Interviewer: The site is a helical surface that mixes greasy patches with charged side chains, many of them acidic. How does a small binder cover the first without leaving the second short of partners? The protein is a Lacal_2735 family member from Psychroserpens sp.

Target: MREITKPSVVITIDNLIKEKQLLVAQYSVLIEDAYNYMENDNELSDIFEYEATQVMHRITQLDTKLSLSLV

Starting 74-residue minibinder: QKKSSIDDVIKALKKAFKQIIKALLSIAINLVAKEPKTASAETSTMTPKILYKVLKVFQAFKKFIRELKKAKKQ

Predicted starting complex, target first:
């Protein structure tokens, strides 16, 4: 009986890690934008803050998928 | 007179806040960059915790700055 880790599983985990890295970078940019507009345009700052929250939720979903894949 | 002193405090707080946020984000970016493909699930859960702290610190800072500016106008 031959037990070989399928390439698609390895590629899937690698893609999830790369997406997480991109989302963390996006989160950083959105927080910076929220900071830059904090005093001059509070509504726009609140929009960037909201979007950062959505990105954080997506990262949490990816961590759940990664946790299940790494077990 | 007092307005000038409050403006200096606000500038110092903004600088400190930016540096704290940058440090926390740098930690999160480094954790994700060092996350191995076969690492334990425990190491992958630190990033959201750090990002949540960033968000809460930022929200508290925005509220605090708004209250300081309201007090300055009075």
């Amino acid at each position: 009986m031959r037990e070989i880790t399928k390439p698609s599983v390895v590629i899937t985990i690698d893609n999830l890690i790369k997406e997480k890295q991109l989302l963390v970078a996006q989160y950083s940019v959105l927080i910076e934008d929220a900071y830059n507009y904090m005093e001059n345009d509070n509504e726009l700052s609140d929009i960037f803050e909201y979007e950062a929250t959505q990105v954080m939720h997506r990262i949490t979903q990816l961590d759940t998928k990664l946790s299940l894949s790494l077990v | 007179q007092k307005k000038s002193s409050i403006d200096d405090v606000i500038k110092a707080l903004k600088k400190a806040f930016k540096q704290i946020i940058k440090a926390l984000l740098s930690i999160a970016i480094n954790l994700v960059a060092k996350e191995p493909k076969t690492a334990s699930a425990e190491t992958s859960t630190m990033t959201p915790k750090i990002l949540y702290k960033v968000l809460k610190v930022f929200q508290a800072f925005k509220k605090f700055i708004r209250e300081l500016k309201k007090a300055k106008k009075q």

Designer: It lays two helices along that surface. Every structure and outcome here is computed, with no experiment behind it. Each variant makes swaps in the template, the best binder so far.

Interviewer: Does the V32N, K37R, A41Y variant hold onto the target as well as the start?

Designer: No, it is predicted to hold less well. On the first helix, N32 still rests against target K20 and Q21 but loses the backbone hydrogen bond to Q21. R37 reaches target L70, Y41 stays on target S67, and binder E35 loses its salt bridge. No single cause stands out.

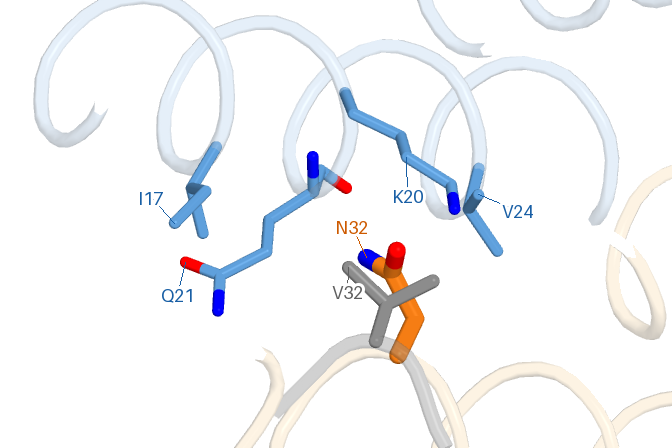
V32N near target K20, Q21 and V24, with the old side chain gray, the new one orange and target residues blue. Only one of the repeated predictions is pictured each time, with dashes for its possible hydrogen bonds; the discussion ignores those that don't recur across predictions.

Interviewer: Is the E35D, K37H, K62I variant a stronger binder?

Designer: No, far weaker in the model. K62, on the second helix, forms salt bridges with target D46 and E49 and a hydrogen bond with S45. Isoleucine keeps only the contact with target M38, which probably costs most. D35 still pairs with target K20, while H37 finds no steady partner.

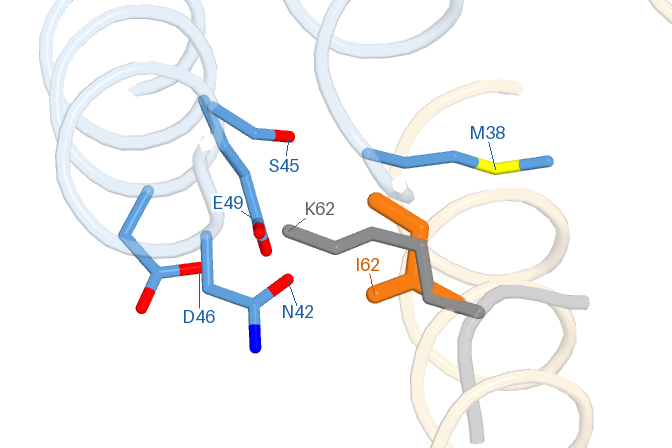
K62I beside target M38, S45, D46 and E49.

Interviewer: Do L51Q, F58Y and K62R improve binding, or are they a liability?

Designer: A predicted liability. Q51 keeps leucine's contacts, Y58 adds hydrogen bonds to target A34 and S45, and R62 keeps both salt bridges but loses S45. Binder V54 leaves target Y27 and I31, so the new polar bonds may not repay the lost packing.

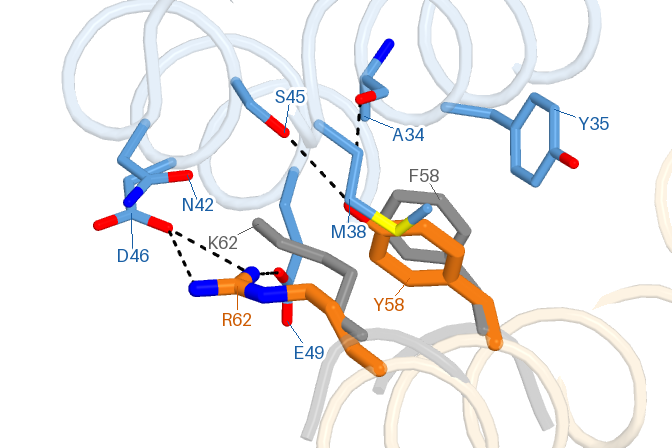
F58Y and K62R near target A34, Y35, S45, D46 and E49.

Interviewer: Say we engineered in V32A and K62E. Gain, loss or no real change?

Designer: A computed loss. E62 puts negative charge beside target D46 and E49, so repulsion probably replaces attraction. The smaller A32 trades target K20 for V24.

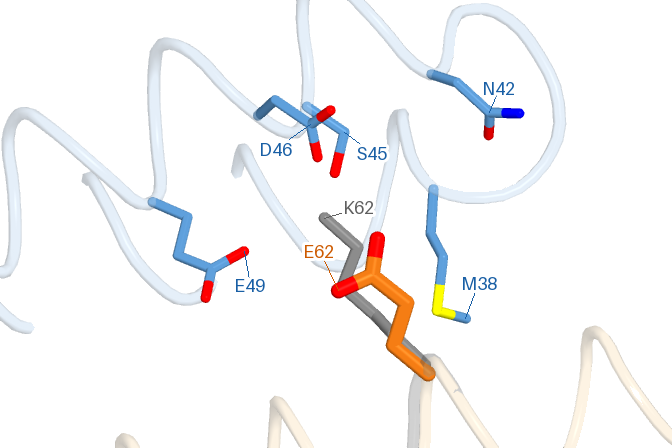
K62E beside target M38, D46 and E49.

Interviewer: Is E35P, T38G, Q59R an upgrade?

Designer: More of a sidegrade, by prediction. R59 gains a salt bridge with target E49 and a hydrogen bond to T53. P35 gives up the bridge to target K20, and G38 loses a faint contact. The effects may cancel.

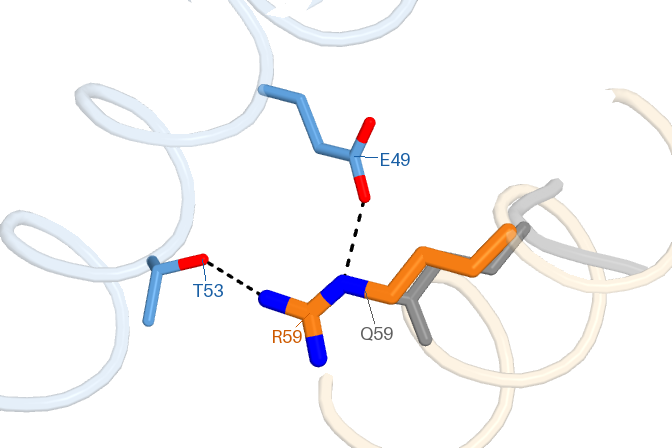
Q59R with target E49 and T53.

Interviewer: Does the P48I, V54M, K62Y variant hold on as well as the template?

Designer: No, its modelled grip is far weaker. Y62 hydrogen bonds to target D46, but a neutral ring cannot make lysine's two salt bridges, the likeliest cost. I48 adds contact with target I59, while M54 loses target I31.

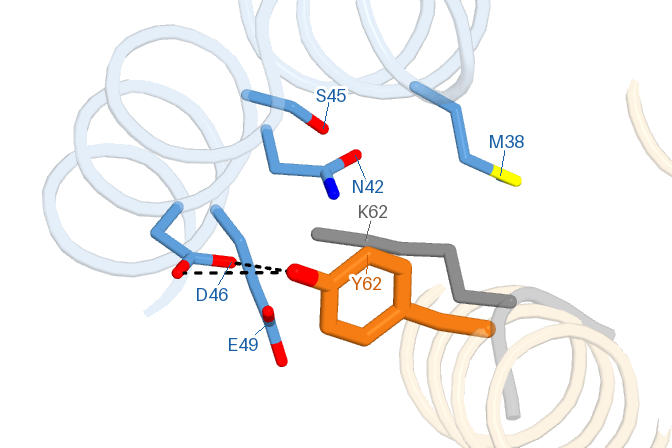
K62Y near target M38, D46 and E49.

Interviewer: Is the F17H, P36G, A39R variant stronger?

Designer: No, it is expected to bind about as well. H17 stays against target Y35 and adds a hydrogen bond, G36 still only grazes target I17, and R39, in the loop, pairs with target D14. These exposed polar links may be worth little, since water competes for them.

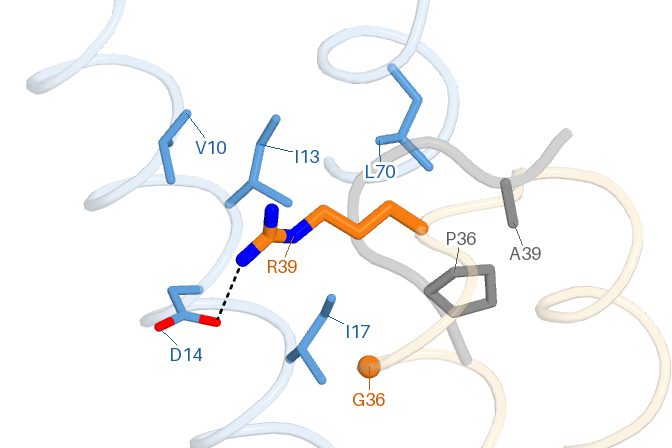
A39R and P36G near target D14, I17 and L70.

Interviewer: Do K62R and K69E help, or are they a liability?

Designer: The model makes them a liability. R62 again keeps the salt bridges and loses target S45. K69 pairs with target E39, whereas E69 has no steady contact, as you might expect between two acids. Either swap could contribute.

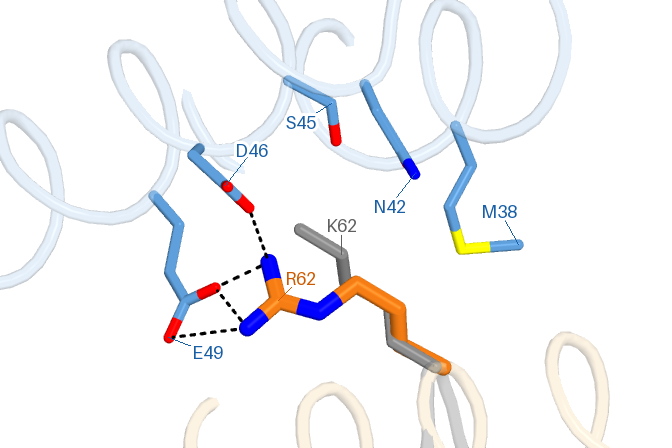
K62R beside target S45, D46 and E49.

Interviewer: Suppose we build in L25G and L55F. Gain, loss or no change?

Designer: A large predicted loss. L25, on the first helix, covers target Y27 and S28, and glycine leaves that patch bare. It also tends to loosen helices. F55 spreads across target E49, T53 and M56, so I suspect the glycine more.

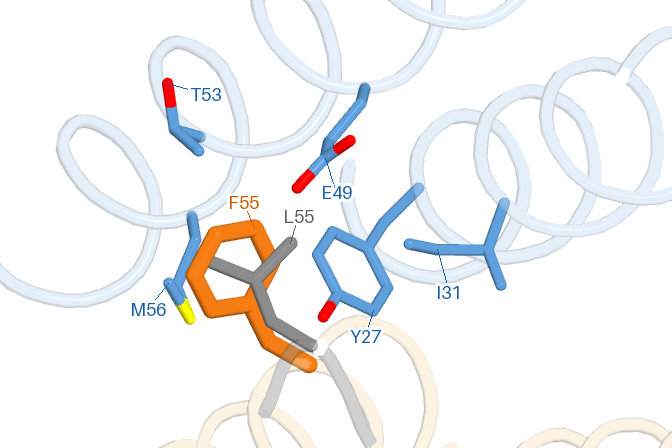
L55F among target Y27, E49, T53 and M56.

Interviewer: Is V32A, E35F, T47S an upgrade?

Designer: No, a computed downgrade. A32 and S47 are smaller and only brush the target, while F35 finds no steady partner. Target K20 loses close contact with all three positions, which plausibly loosens this end.

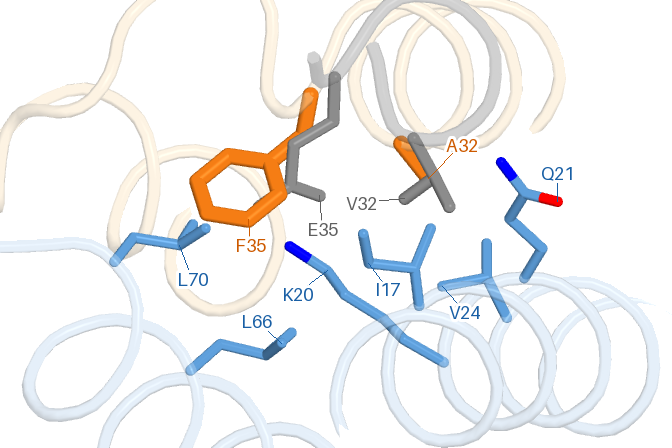
V32A and E35F near target I17, K20, Q21 and V24.

Interviewer: Does the V32L, K62R variant keep the template's grip?

Designer: No, it is predicted to hold less well. Yet L32 adds target V24, though it loses the backbone bond to Q21, and R62 retains all of lysine's partners, including target S45. The contacts don't readily explain this, but every arginine variant at 62 has lost ground, hinting that charge alone is insufficient.

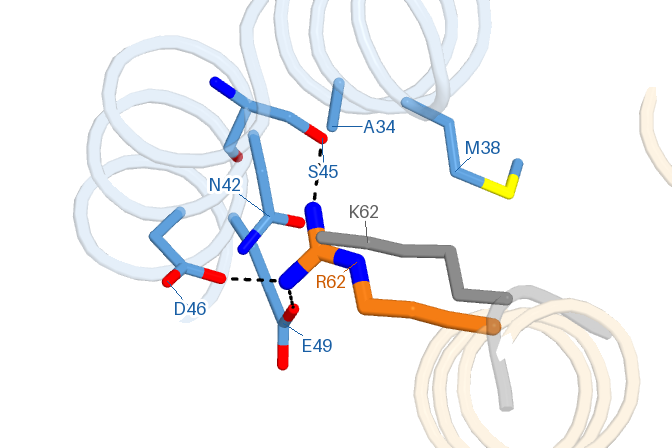
K62R with target M38, S45, D46 and E49.

Interviewer: Is the A28G, L55V, K69D variant a stronger binder?

Designer: No, much weaker by prediction. The shorter V55 hardly reaches target T53, D69 loses the pairing with target E39, and G28 puts a flexible residue into the first helix. Binder L51 and V54 lose packing too. Several costs probably add up.

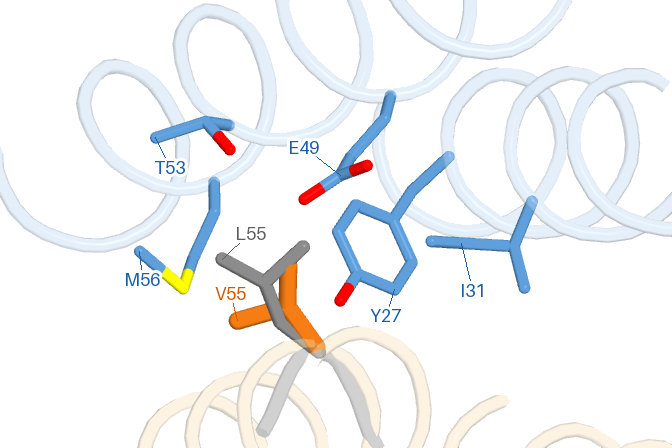
L55V near target Y27, T53 and M56.

Interviewer: Do V32L, S44R and L55Y improve binding or harm it?

Designer: Neither, they compute as neutral. Y55 spreads over target E49, T53 and M56, R44 reaches target L66 and S67, and L32 adds target V24. Binder P48 and Y52 lose their contacts, perhaps offsetting that. Position 55 appears to have room for a ring.

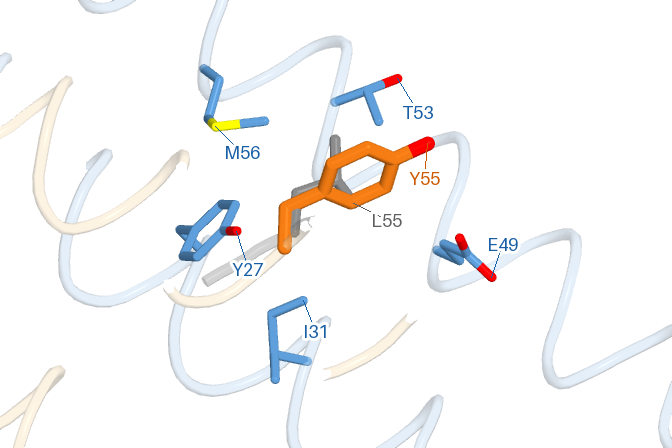
L55Y among target Y27, E49, T53 and M56.

Interviewer: Say we introduce L51Q and F58S. Gain, loss or no real change?

Designer: A heavy predicted loss, with no reliable bound arrangement to inspect. In the template, L51 lies on target Y27 and M56, and F58 on target A34, Y35 and E49. An earlier Q51 variant still docks, so losing the ring is the likelier cause.

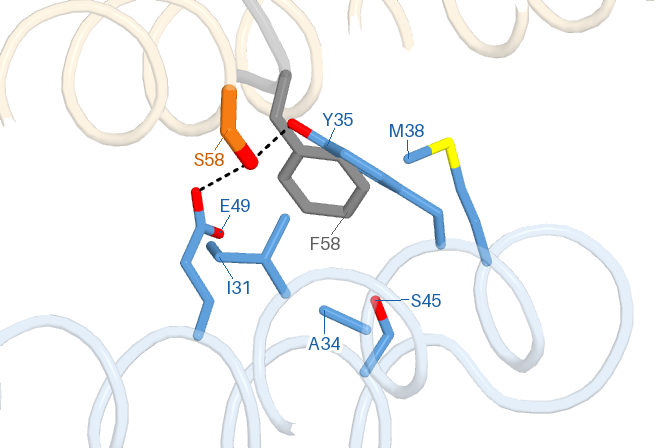
F58S with target I31, A34, Y35 and M38.

Interviewer: Is A28F with F58R an upgrade?

Designer: No, a steep downgrade in the model, which again cannot place the binder with confidence. Arginine brings charge to a largely greasy patch, and F28 adds bulk where alanine just skims target V24. Both undocked variants lack an aromatic at 58, suggesting it is an anchor.

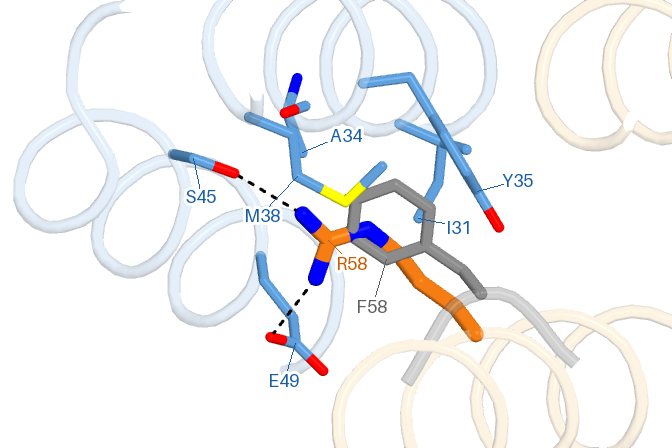
F58R with target A34, Y35, M38 and E49.

Interviewer: Does the I21Y, P36Q, P48T variant hold on as well?

Designer: Yes, and the prediction is even better, so it becomes the template. I21 hardly meets target I31, whereas Y21 lies against I31 and Y35 and hydrogen bonds to target E32. Q36 settles on target I17, and T48's hydroxyl can bond to target D63, which proline only rests against. Removing two helical prolines may also help, but the credit is shared.

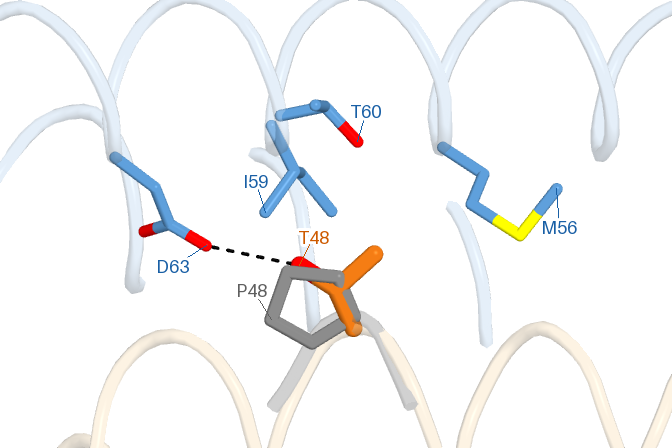
P48T near target I59, T60 and D63.

Interviewer: Is the K14H, F61Q, K69E variant stronger than this template?

Designer: No, it is modelled as weaker. K14 and K69 both form salt bridges with target E39, and H14 and E69 lose them, a plausible cause. Q61 still touches target M38, though with a more polar side chain.

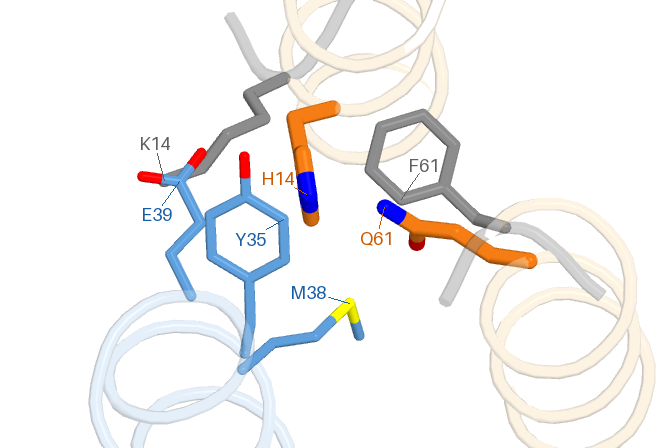
K14H and F61Q near target Y35, M38 and E39.

Interviewer: Are Y21F and Y52E an improvement or a liability?

Designer: Neither, they are predicted to be neutral. F21 keeps target Y35 but loses target I31 and the bond to E32, while E52 still lies on target M56. The hydroxyl at 21 looks dispensable. The template keeps both tyrosines.

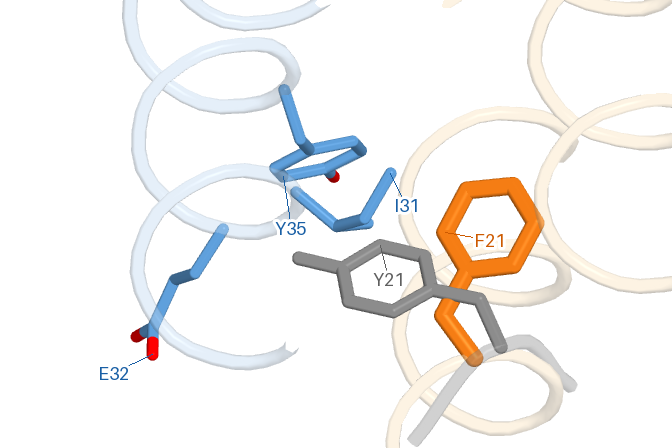
Y21F beside target I31, E32 and Y35.

Interviewer: Say we engineered in E35L and Q59V. Gain, loss or no change?

Designer: A predicted gain, and both swaps carry forward. L35 gives up the salt bridge to target K20 but stays on target I17, a greasy partner that probably suits leucine. V59 keeps contact with target E49 without the hydrogen bond. Binder T48 now bonds to target K20, and binder L51 reaches V24. Neither swap is tested alone.

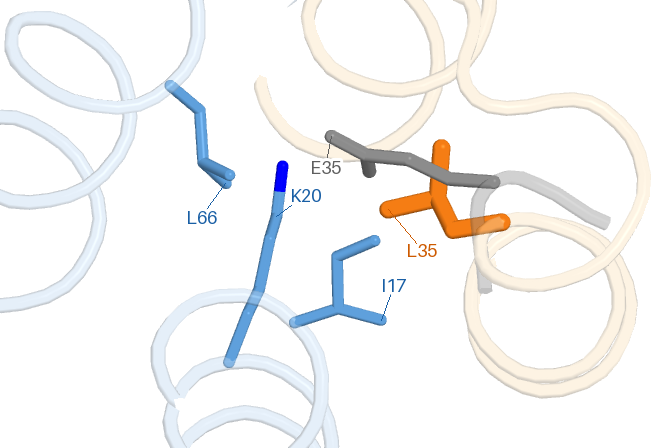
E35L near target I17, K20 and L66.

Interviewer: Which design comes out best overall?

Designer: That one, carrying I21Y, E35L, P36Q, P48T and Q59V. It is predicted to bind far better than the start, with a confidently modelled interface.

Final binder: QKKSSIDDVIKALKKAFKQIYKALLSIAINLVAKLQKTASAETSTMTTKILYKVLKVFVAFKKFIRELKKAKKQ

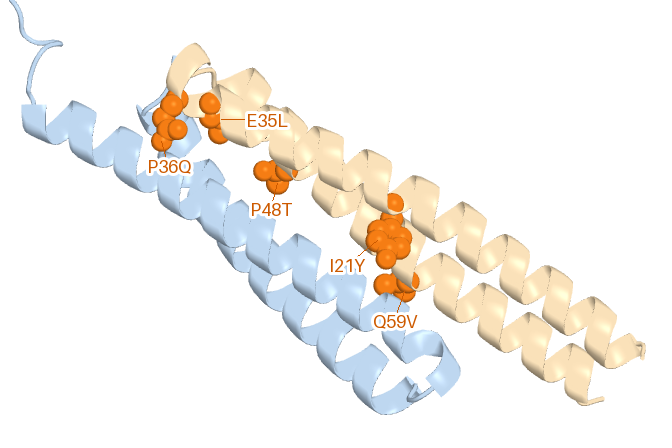
The final complex, with the target pale blue, the binder pale orange and side chains that differ from the start as orange spheres.

Interviewer: So what does this target want?

Designer: The predictions favor a greasy core with positive charge at its acidic end. Keep binder F58 against target I31, A34, Y35 and M38, supported by an aromatic at 21 and leucine-sized side chains at 25, 51 and 55. Keep lysine at 62 for target D46 and E49, and lysines at 14 and 69 facing target E39. At the other end, the best design has L35 and Q36 on target I17, and T48 bonding to target K20 and D63.

The predictions disfavor acids at 62 or 69, shrinking the core side chains, and replacing the ring at 58 with a small or charged residue. Extra hydrogen bonds and salt bridges do not reliably improve predicted binding, and since every variant combines swaps, each position's role remains an inference.